User: The target is a lipoyl-binding domain-containing protein from Actinomycetota: MTEVRLPKPGDAITEAEVTEFFVDNGASVSEGDRLYSIATDKAEMDIEAPSSGTVSWKVEEGGTYQVGTAVAVIS
The starting nanobody is: EVQLVESGGGLVQPGRSLTLSCAASGFIEDFKQVGWYRQAPGKQRELVAAIEGNMKVYADSVKGRFTISRDNAKNSIYLQMNSLRPEDTALYYCAADPEDSPGDFYWGQGTQVTVSS

The two are predicted to dock like this:
Amino acid sequence: MTEVRLPKPGDAITEAEVTEFFVDNGASVSEGDRLYSIATDKAEMDIEAPSSGTVSWKVEEGGTYQVGTAVAVIS
Amino acid sequence: EVQLVESGGGLVQPGRSLTLSCAASGFIEDFKQVGWYRQAPGKQRELVAAIEGNMKVYADSVKGRFTISRDNAKNSIYLQMNSLRPEDTALYYCAADPEDSPGDFYWGQGTQVTVSS
């Protein structure tokens, strides 16, 4: 079971918007698959899955969250 | 205490490739995040790619063209840059977040990448 946390998107940045989920809740992913995207006022970036398994989303698409927030669990 | 030394920058034509390397004096496994940032003249420093745990993160502007990797045995972080464009011209910094404290990244001195005809 792997917790997927919102990464630090830049020096001194404490939050980011989760802009898009690339996979549905309950979908299977492999390590390295595109999982979701985040945005700040400076950039958009893609986050790849850190492990293989079934994705359970813990936040809403479009929401703004603090760095370190659990966005998903891969089990 | 931790020193990061970048290398591999240079002047290249559009469409070409470069590999940047960053050698660290501390164990890179112990950092919360390791990665590459860049700063073009007149712009703020931006994230290019990072590894946080086993999670890889890429700026939208470089996805599909750049690949970050690390070699823990060599205590090194790499950035493979393919299909370079003039807008990739910047000073590229290796960076490491040791943990906890906001704004407490370790930074290298940077290596210049210039993409120009």
Where do they meet?

Reply: The structures and binding outcomes are all computed, not measured, and may be mistaken. Numbering runs sequentially along each chain. The nanobody's CDR2 region pairs backbone to backbone with the target's acidic strand, Glu44 to Glu48, and covers a hydrophobic patch of target Pro7, Met45 and Ile47. CDR1, CDR3 and framework residues meet the target's Lys8 to Asp11 loop.

User: Compare the nanobody's Phe105 to Tyr variant with the start: which binds more tightly?

Reply: The variant, by a large predicted margin, so it becomes the current lead. This CDR3 ring still rests on target Lys8 and now reaches target Asp11, whose backbone gains a hydrogen bond from binder Tyr37.

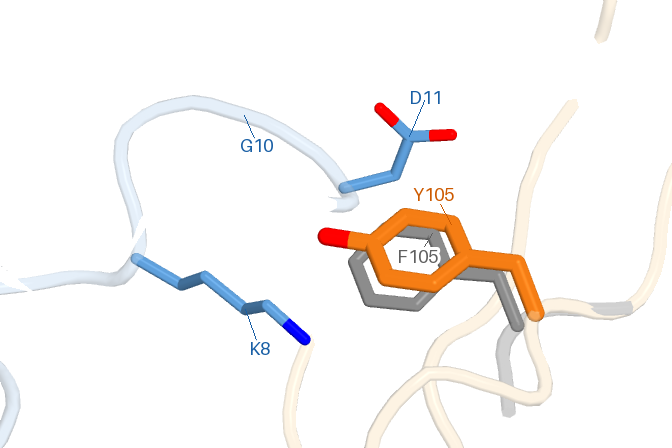
Phe105 to Tyr, with the old side chain gray, the new one orange, and target Lys8, Gly10 and Asp11 blue. Here and below, any dashes link polar atoms that lie close in one sampled model; the text goes by what most predictions agree on, which may be fewer bonds.

User: Does Ala59 to His reduce binding?

Reply: No, predicted binding increases, and this candidate becomes the current lead, keeping Tyr105. The CDR2 alanine only grazes target Glu44 and Met45, while histidine settles against that methionine. Binder Arg45 also gains a salt bridge to target Asp11.

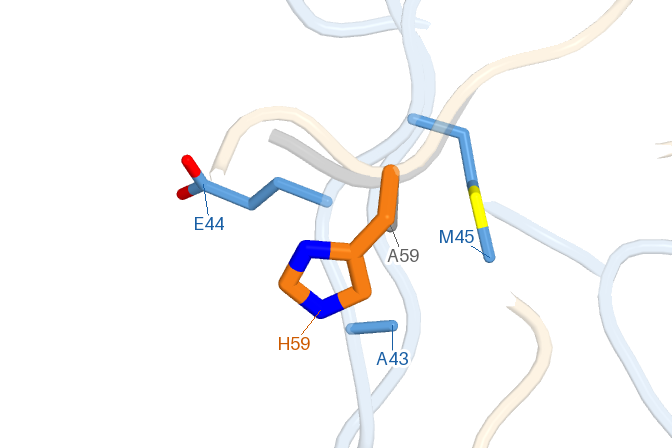
Ala59 to His beside target Ala43, Glu44 and Met45.

User: Estimate whether Glu52 to Gln improves, impairs or maintains binding.

Reply: It likely impairs it severely. This CDR2 glutamate lies against target Pro7 and hydrogen-bonds to the backbone of target Lys8. Glutamine yields no reliable placement, suggesting that the carboxylate matters.

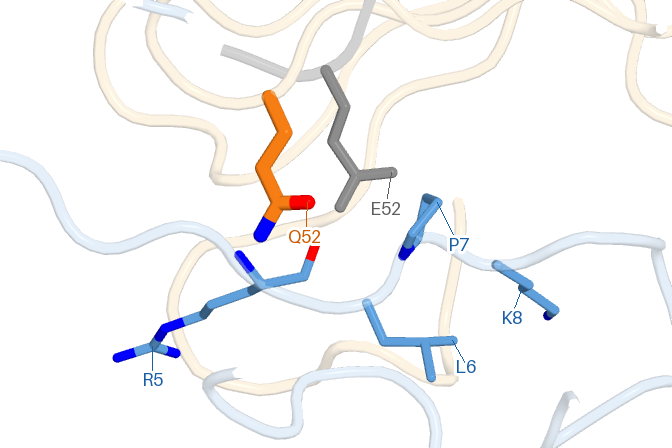
Glu52 to Gln near target Pro7 and Lys8.

User: I need a binder at least as good as the current lead. Does Gln33 to Arg clear that bar?

Reply: No, it is predicted to fall far short. Gln33 in CDR1 hydrogen-bonds to the backbone of target Lys8. With the longer, positive arginine, the complex cannot be modelled with confidence.

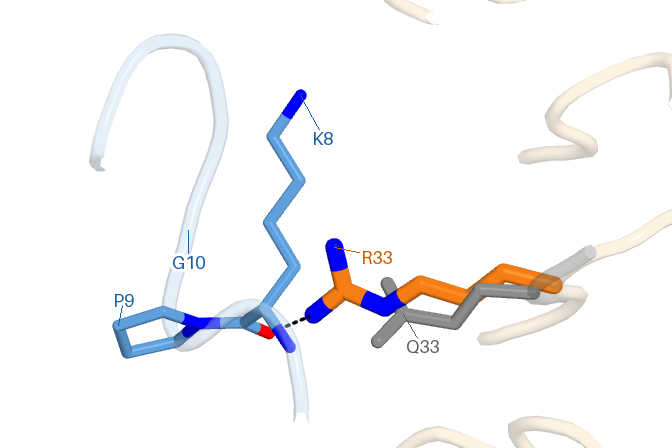
Gln33 to Arg beside target Lys8, Pro9 and Gly10.

User: Assess whether Gln33 to Trp damages binding.

Reply: It does; predicted binding suffers greatly. Again no dependable arrangement emerges. Both replacements are larger than glutamine, so room beside the target backbone may be limited.

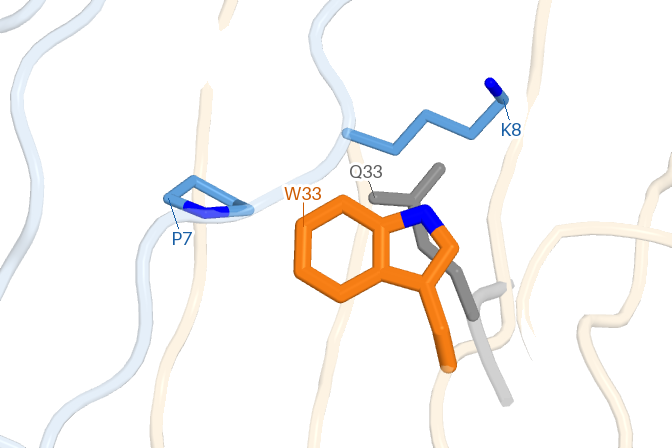
Gln33 to Trp near target Pro7 and Lys8.

User: Which binds more tightly, the His59 to Tyr variant or the current lead?

Reply: The current lead, by a wide computed margin. Tyrosine contacts target Ala43 instead of Met45. Histidine may be the size that suits the methionine, with alanine too short and tyrosine too large.

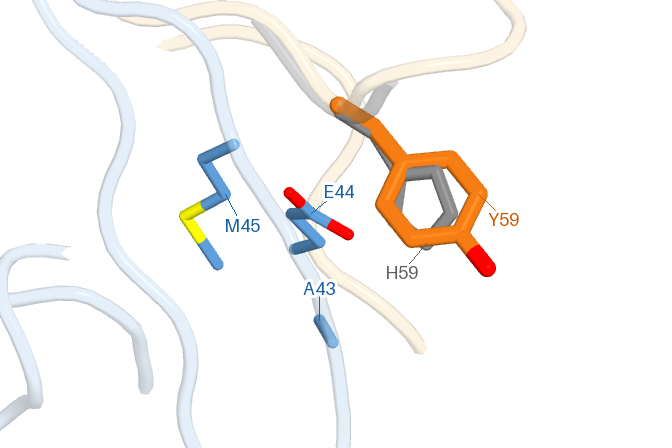
His59 to Tyr alongside target Ala43, Glu44 and Met45.

User: Does Tyr58 to Pro reduce binding?

Reply: Yes, the predicted drop is large. Tyr58 in CDR2 lies on target Glu48 and shares a backbone hydrogen bond with target Asp46. The candidate has no trustworthy bound structure, perhaps because proline lacks the amide hydrogen used in strand pairing.

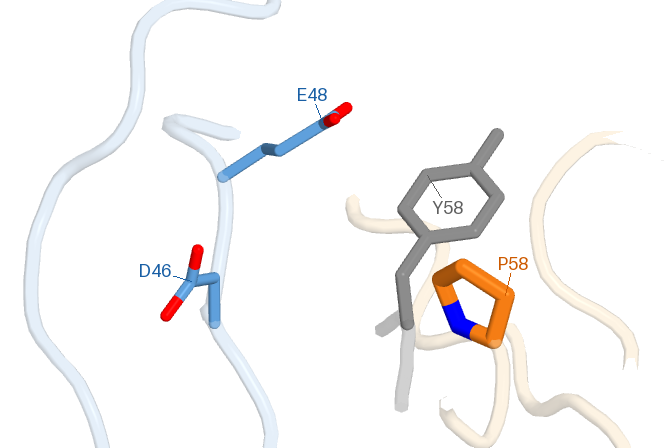
Tyr58 to Pro opposite target Asp46 and Glu48.

User: Would Tyr58 to Lys improve, impair or maintain binding?

Reply: It likely impairs it. Lysine keeps the backbone bond and forms a salt bridge with target Glu48, but binder Lys63 loses contact with target Asp46. The charge pair apparently cannot replace the ring.

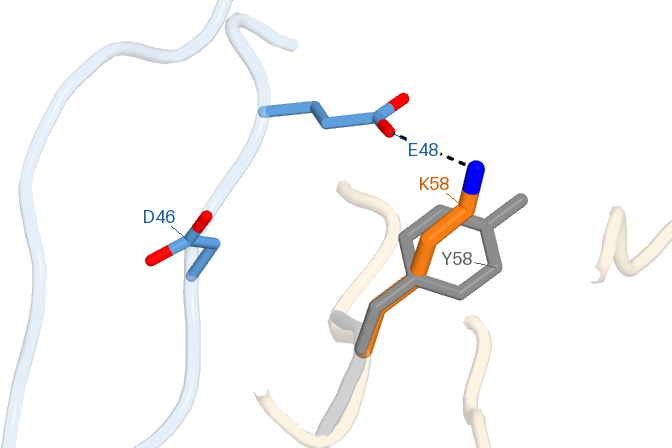
Tyr58 to Lys beside target Asp46 and Glu48.

User: Is Tyr58 to Phe at least as good as the current lead?

Reply: Yes, it is predicted to match it, though Tyr58 stays. Phenylalanine preserves both the backbone bond and the packing on target Glu48, so the hydroxyl looks dispensable. Binder Asp97 loses its salt bridge to target Lys8 without evident cost.

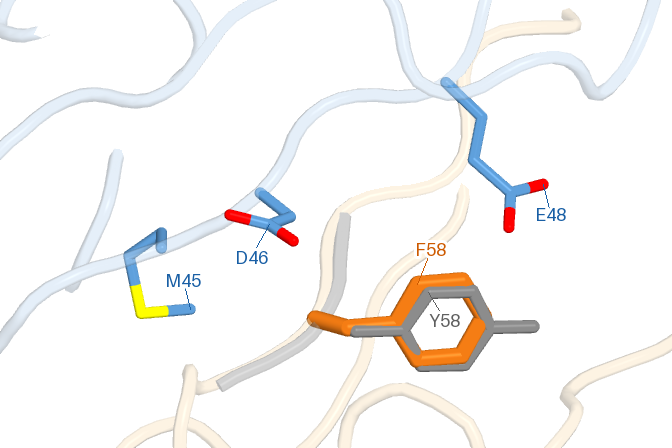
Tyr58 to Phe with target Met45, Asp46 and Glu48.

User: Assess whether Met55 to Phe damages binding.

Reply: It does; modelled binding suffers badly. Met55 in CDR2 nestles against target Pro7 and Ile47. A rigid ring may not fit where the flexible chain does, though this candidate's placement is uncertain.

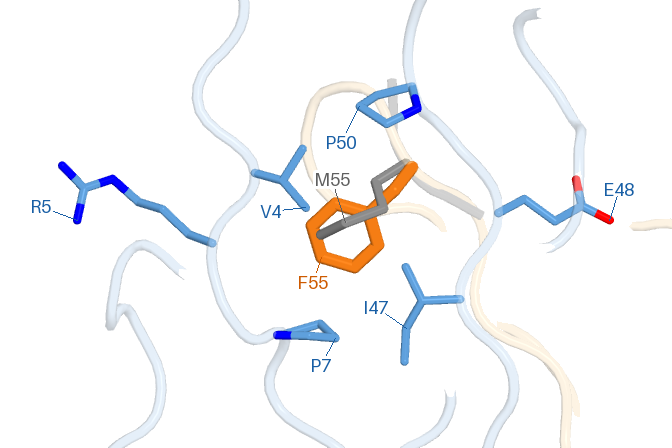
Met55 to Phe, overlaid on the earlier design's pose, near target Pro7, Ile47 and Pro50.

User: Compare Asp97 to Phe with the current lead: which holds the target more tightly?

Reply: The current lead is expected to. This CDR3 position trades its salt bridge with target Lys8 for simple packing, and binder His59 loses contact with target Met45. Either loss could contribute.

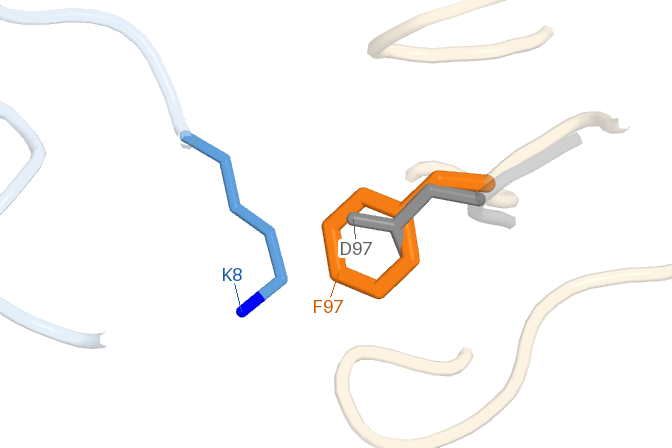
Asp97 to Phe next to target Lys8.

User: Does Val57 to Asp weaken binding?

Reply: Yes, sharply, in the prediction. Val57 in CDR2 sits among target Pro7, Met45 and Ile47. Aspartate gives no convincing complex, plausibly because burying a charge in that hydrophobic patch is costly.

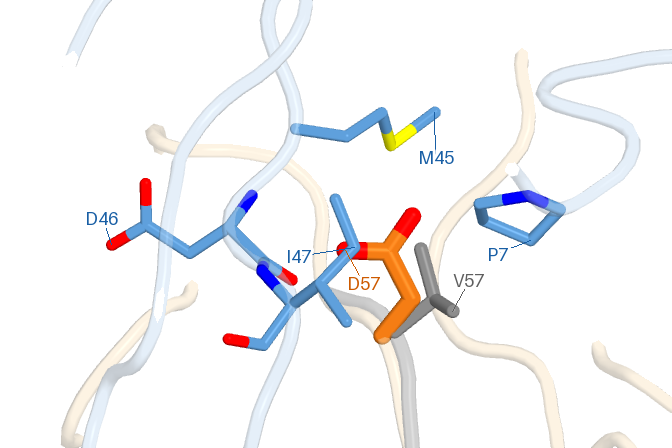
Val57 to Asp, laid onto the earlier design's pose, with target Pro7, Met45 and Ile47.

User: Estimate how Tyr58 to Glu affects binding.

Reply: It likely impairs it greatly. The ring that covers target Glu48 is gone, and no binding arrangement is well supported. Repulsion from target Asp46 and Glu48 is a reasonable explanation.

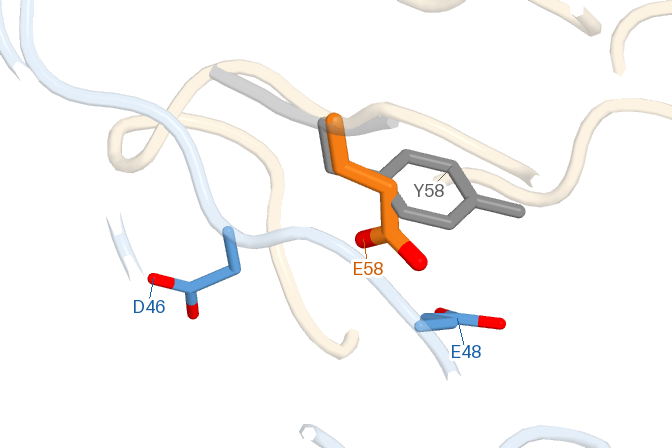
Tyr58 to Glu facing target Asp46 and Glu48.

User: I need to match the current lead. Does Asn54 to Pro manage that?

Reply: No, its predicted binding falls short. Either residue at this CDR2 position touches target Pro50, and binder Met55 even adds contacts with target Arg5 and Pro50. The contacts do not explain the decline.

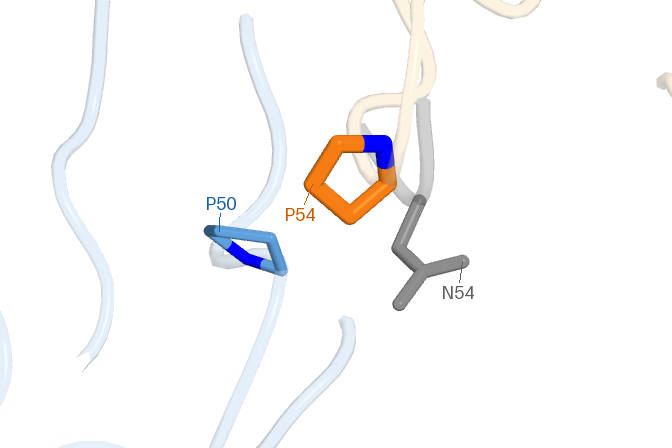
Asn54 to Pro beside target Pro50.

User: Does Lys56 to Trp damage binding?

Reply: It does; computed binding suffers heavily. This CDR2 residue keeps its backbone bond to target Glu48. Binder Met55 gains contacts with target Arg5 and Pro50, while binder Lys63 leaves target Asp46. Losing a positive charge near the acidic strand may be the cost.

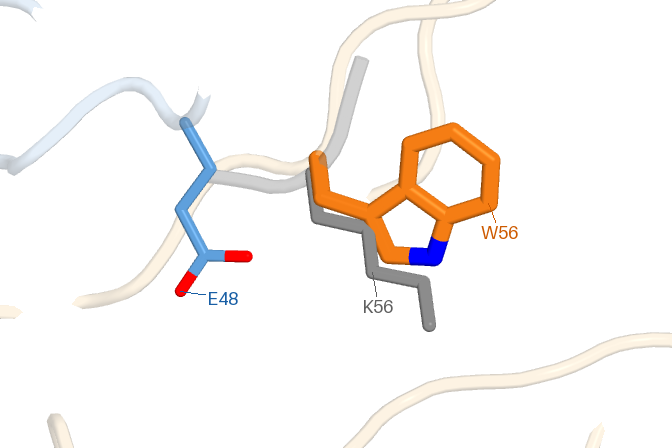
Lys56 to Trp next to target Glu48.

User: Which binds more tightly, the Lys56 to Asp candidate or the current lead?

Reply: The current lead, by far, as modelled. The candidate cannot be placed reliably, leaving its bond to target Glu48 in doubt. As with tryptophan, the result fits a preference for positive charge here.

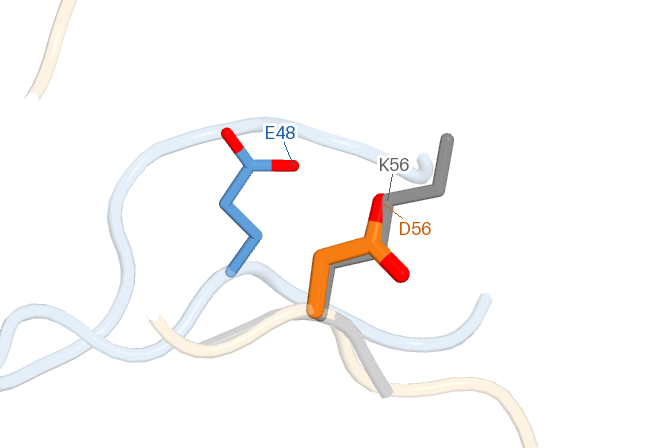
Lys56 to Asp, superimposed on the earlier design's pose, beside target Glu48.

User: Does Tyr58 to Arg reduce binding?

Reply: Yes, a large reduction is predicted. Arginine keeps the backbone bond and pairs with target Glu48, but binder Lys63 loses its contact with target Asp46, and binder Asp97 its bridge to target Lys8. Among the residues tried here, only the aromatics hold up.

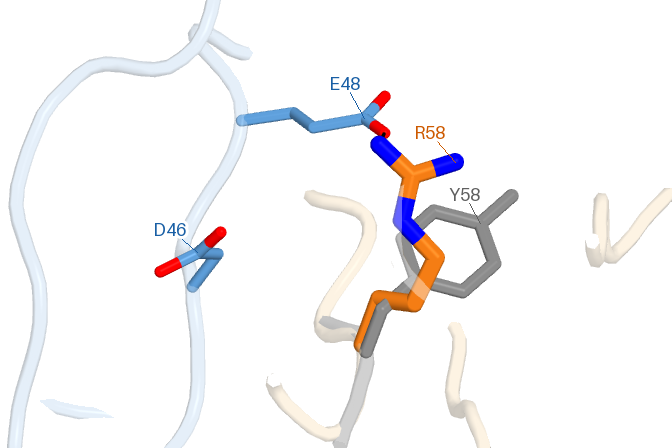
Tyr58 to Arg opposite target Asp46 and Glu48.

User: Estimate whether Met55 to Val improves, impairs or maintains binding.

Reply: It likely impairs it. Valine touches target Pro50 instead of Pro7 and Ile47, and binder Lys63 comes away from target Asp46. Taken with phenylalanine, this suggests the patch needs both reach and flexibility.

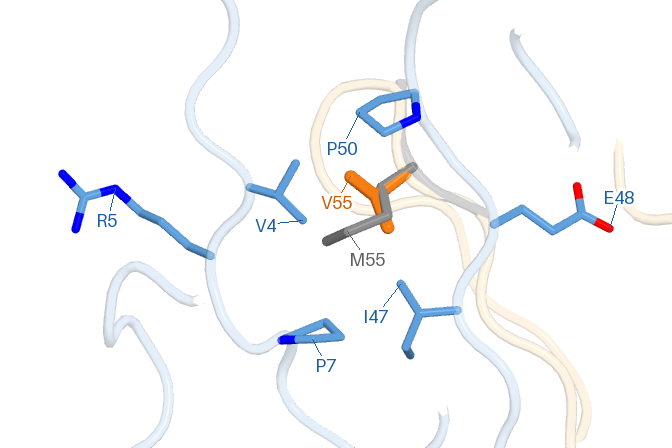
Met55 to Val near target Pro7, Ile47 and Pro50.

User: Does Tyr105 to Met clear the bar set by the current lead?

Reply: Yes, it is predicted to surpass it, and it becomes the current lead. Methionine keeps the contact with target Asp11 and gives up target Lys8. Both favorable replacements here reach that aspartate, but the contacts do not show why methionine does better.

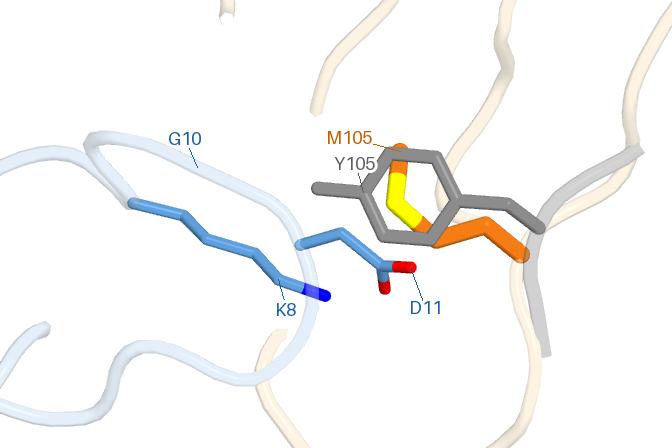
Tyr105 to Met with target Lys8, Gly10 and Asp11.

User: Which candidate is best overall?

Reply: The one carrying Ala59 to His and Phe105 to Met, which has a confidently modelled interface and is predicted to bind far better than the start.

Its sequence is: EVQLVESGGGLVQPGRSLTLSCAASGFIEDFKQVGWYRQAPGKQRELVAAIEGNMKVYHDSVKGRFTISRDNAKNSIYLQMNSLRPEDTALYYCAADPEDSPGDMYWGQGTQVTVSS

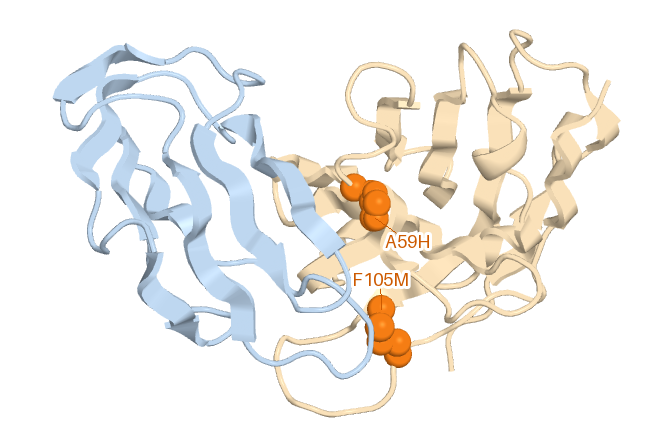
The final complex, with the target pale blue, the binder pale orange, and the changed side chains, His59 and Met105, as orange spheres.

User: What does this target want from a binder?

Reply: The predictions favor a binder whose backbone at 56, 58 and 60 pairs with the target's acidic strand, with lysine at 56 and tyrosine or phenylalanine at 58. Flexible Met55 and compact Val57 cover the hydrophobic patch. Histidine is preferred at 59, although its contact with target Met45 is not evident in the final model.

Along the target's loop, they favor the binder's polar Gln33, acidic Glu52 and Asp97, and Met105, which joins binder Tyr37 and Trp107 around target Asp11.

They disfavor larger residues at 33, glutamine at 52, proline at 54 or 58, and charged side chains at 58, even those that form a salt bridge. Aspartate at 56 or 57 and valine at 55 also fare poorly, as do the bulky aromatics tried at 55, 56, 59 and 97.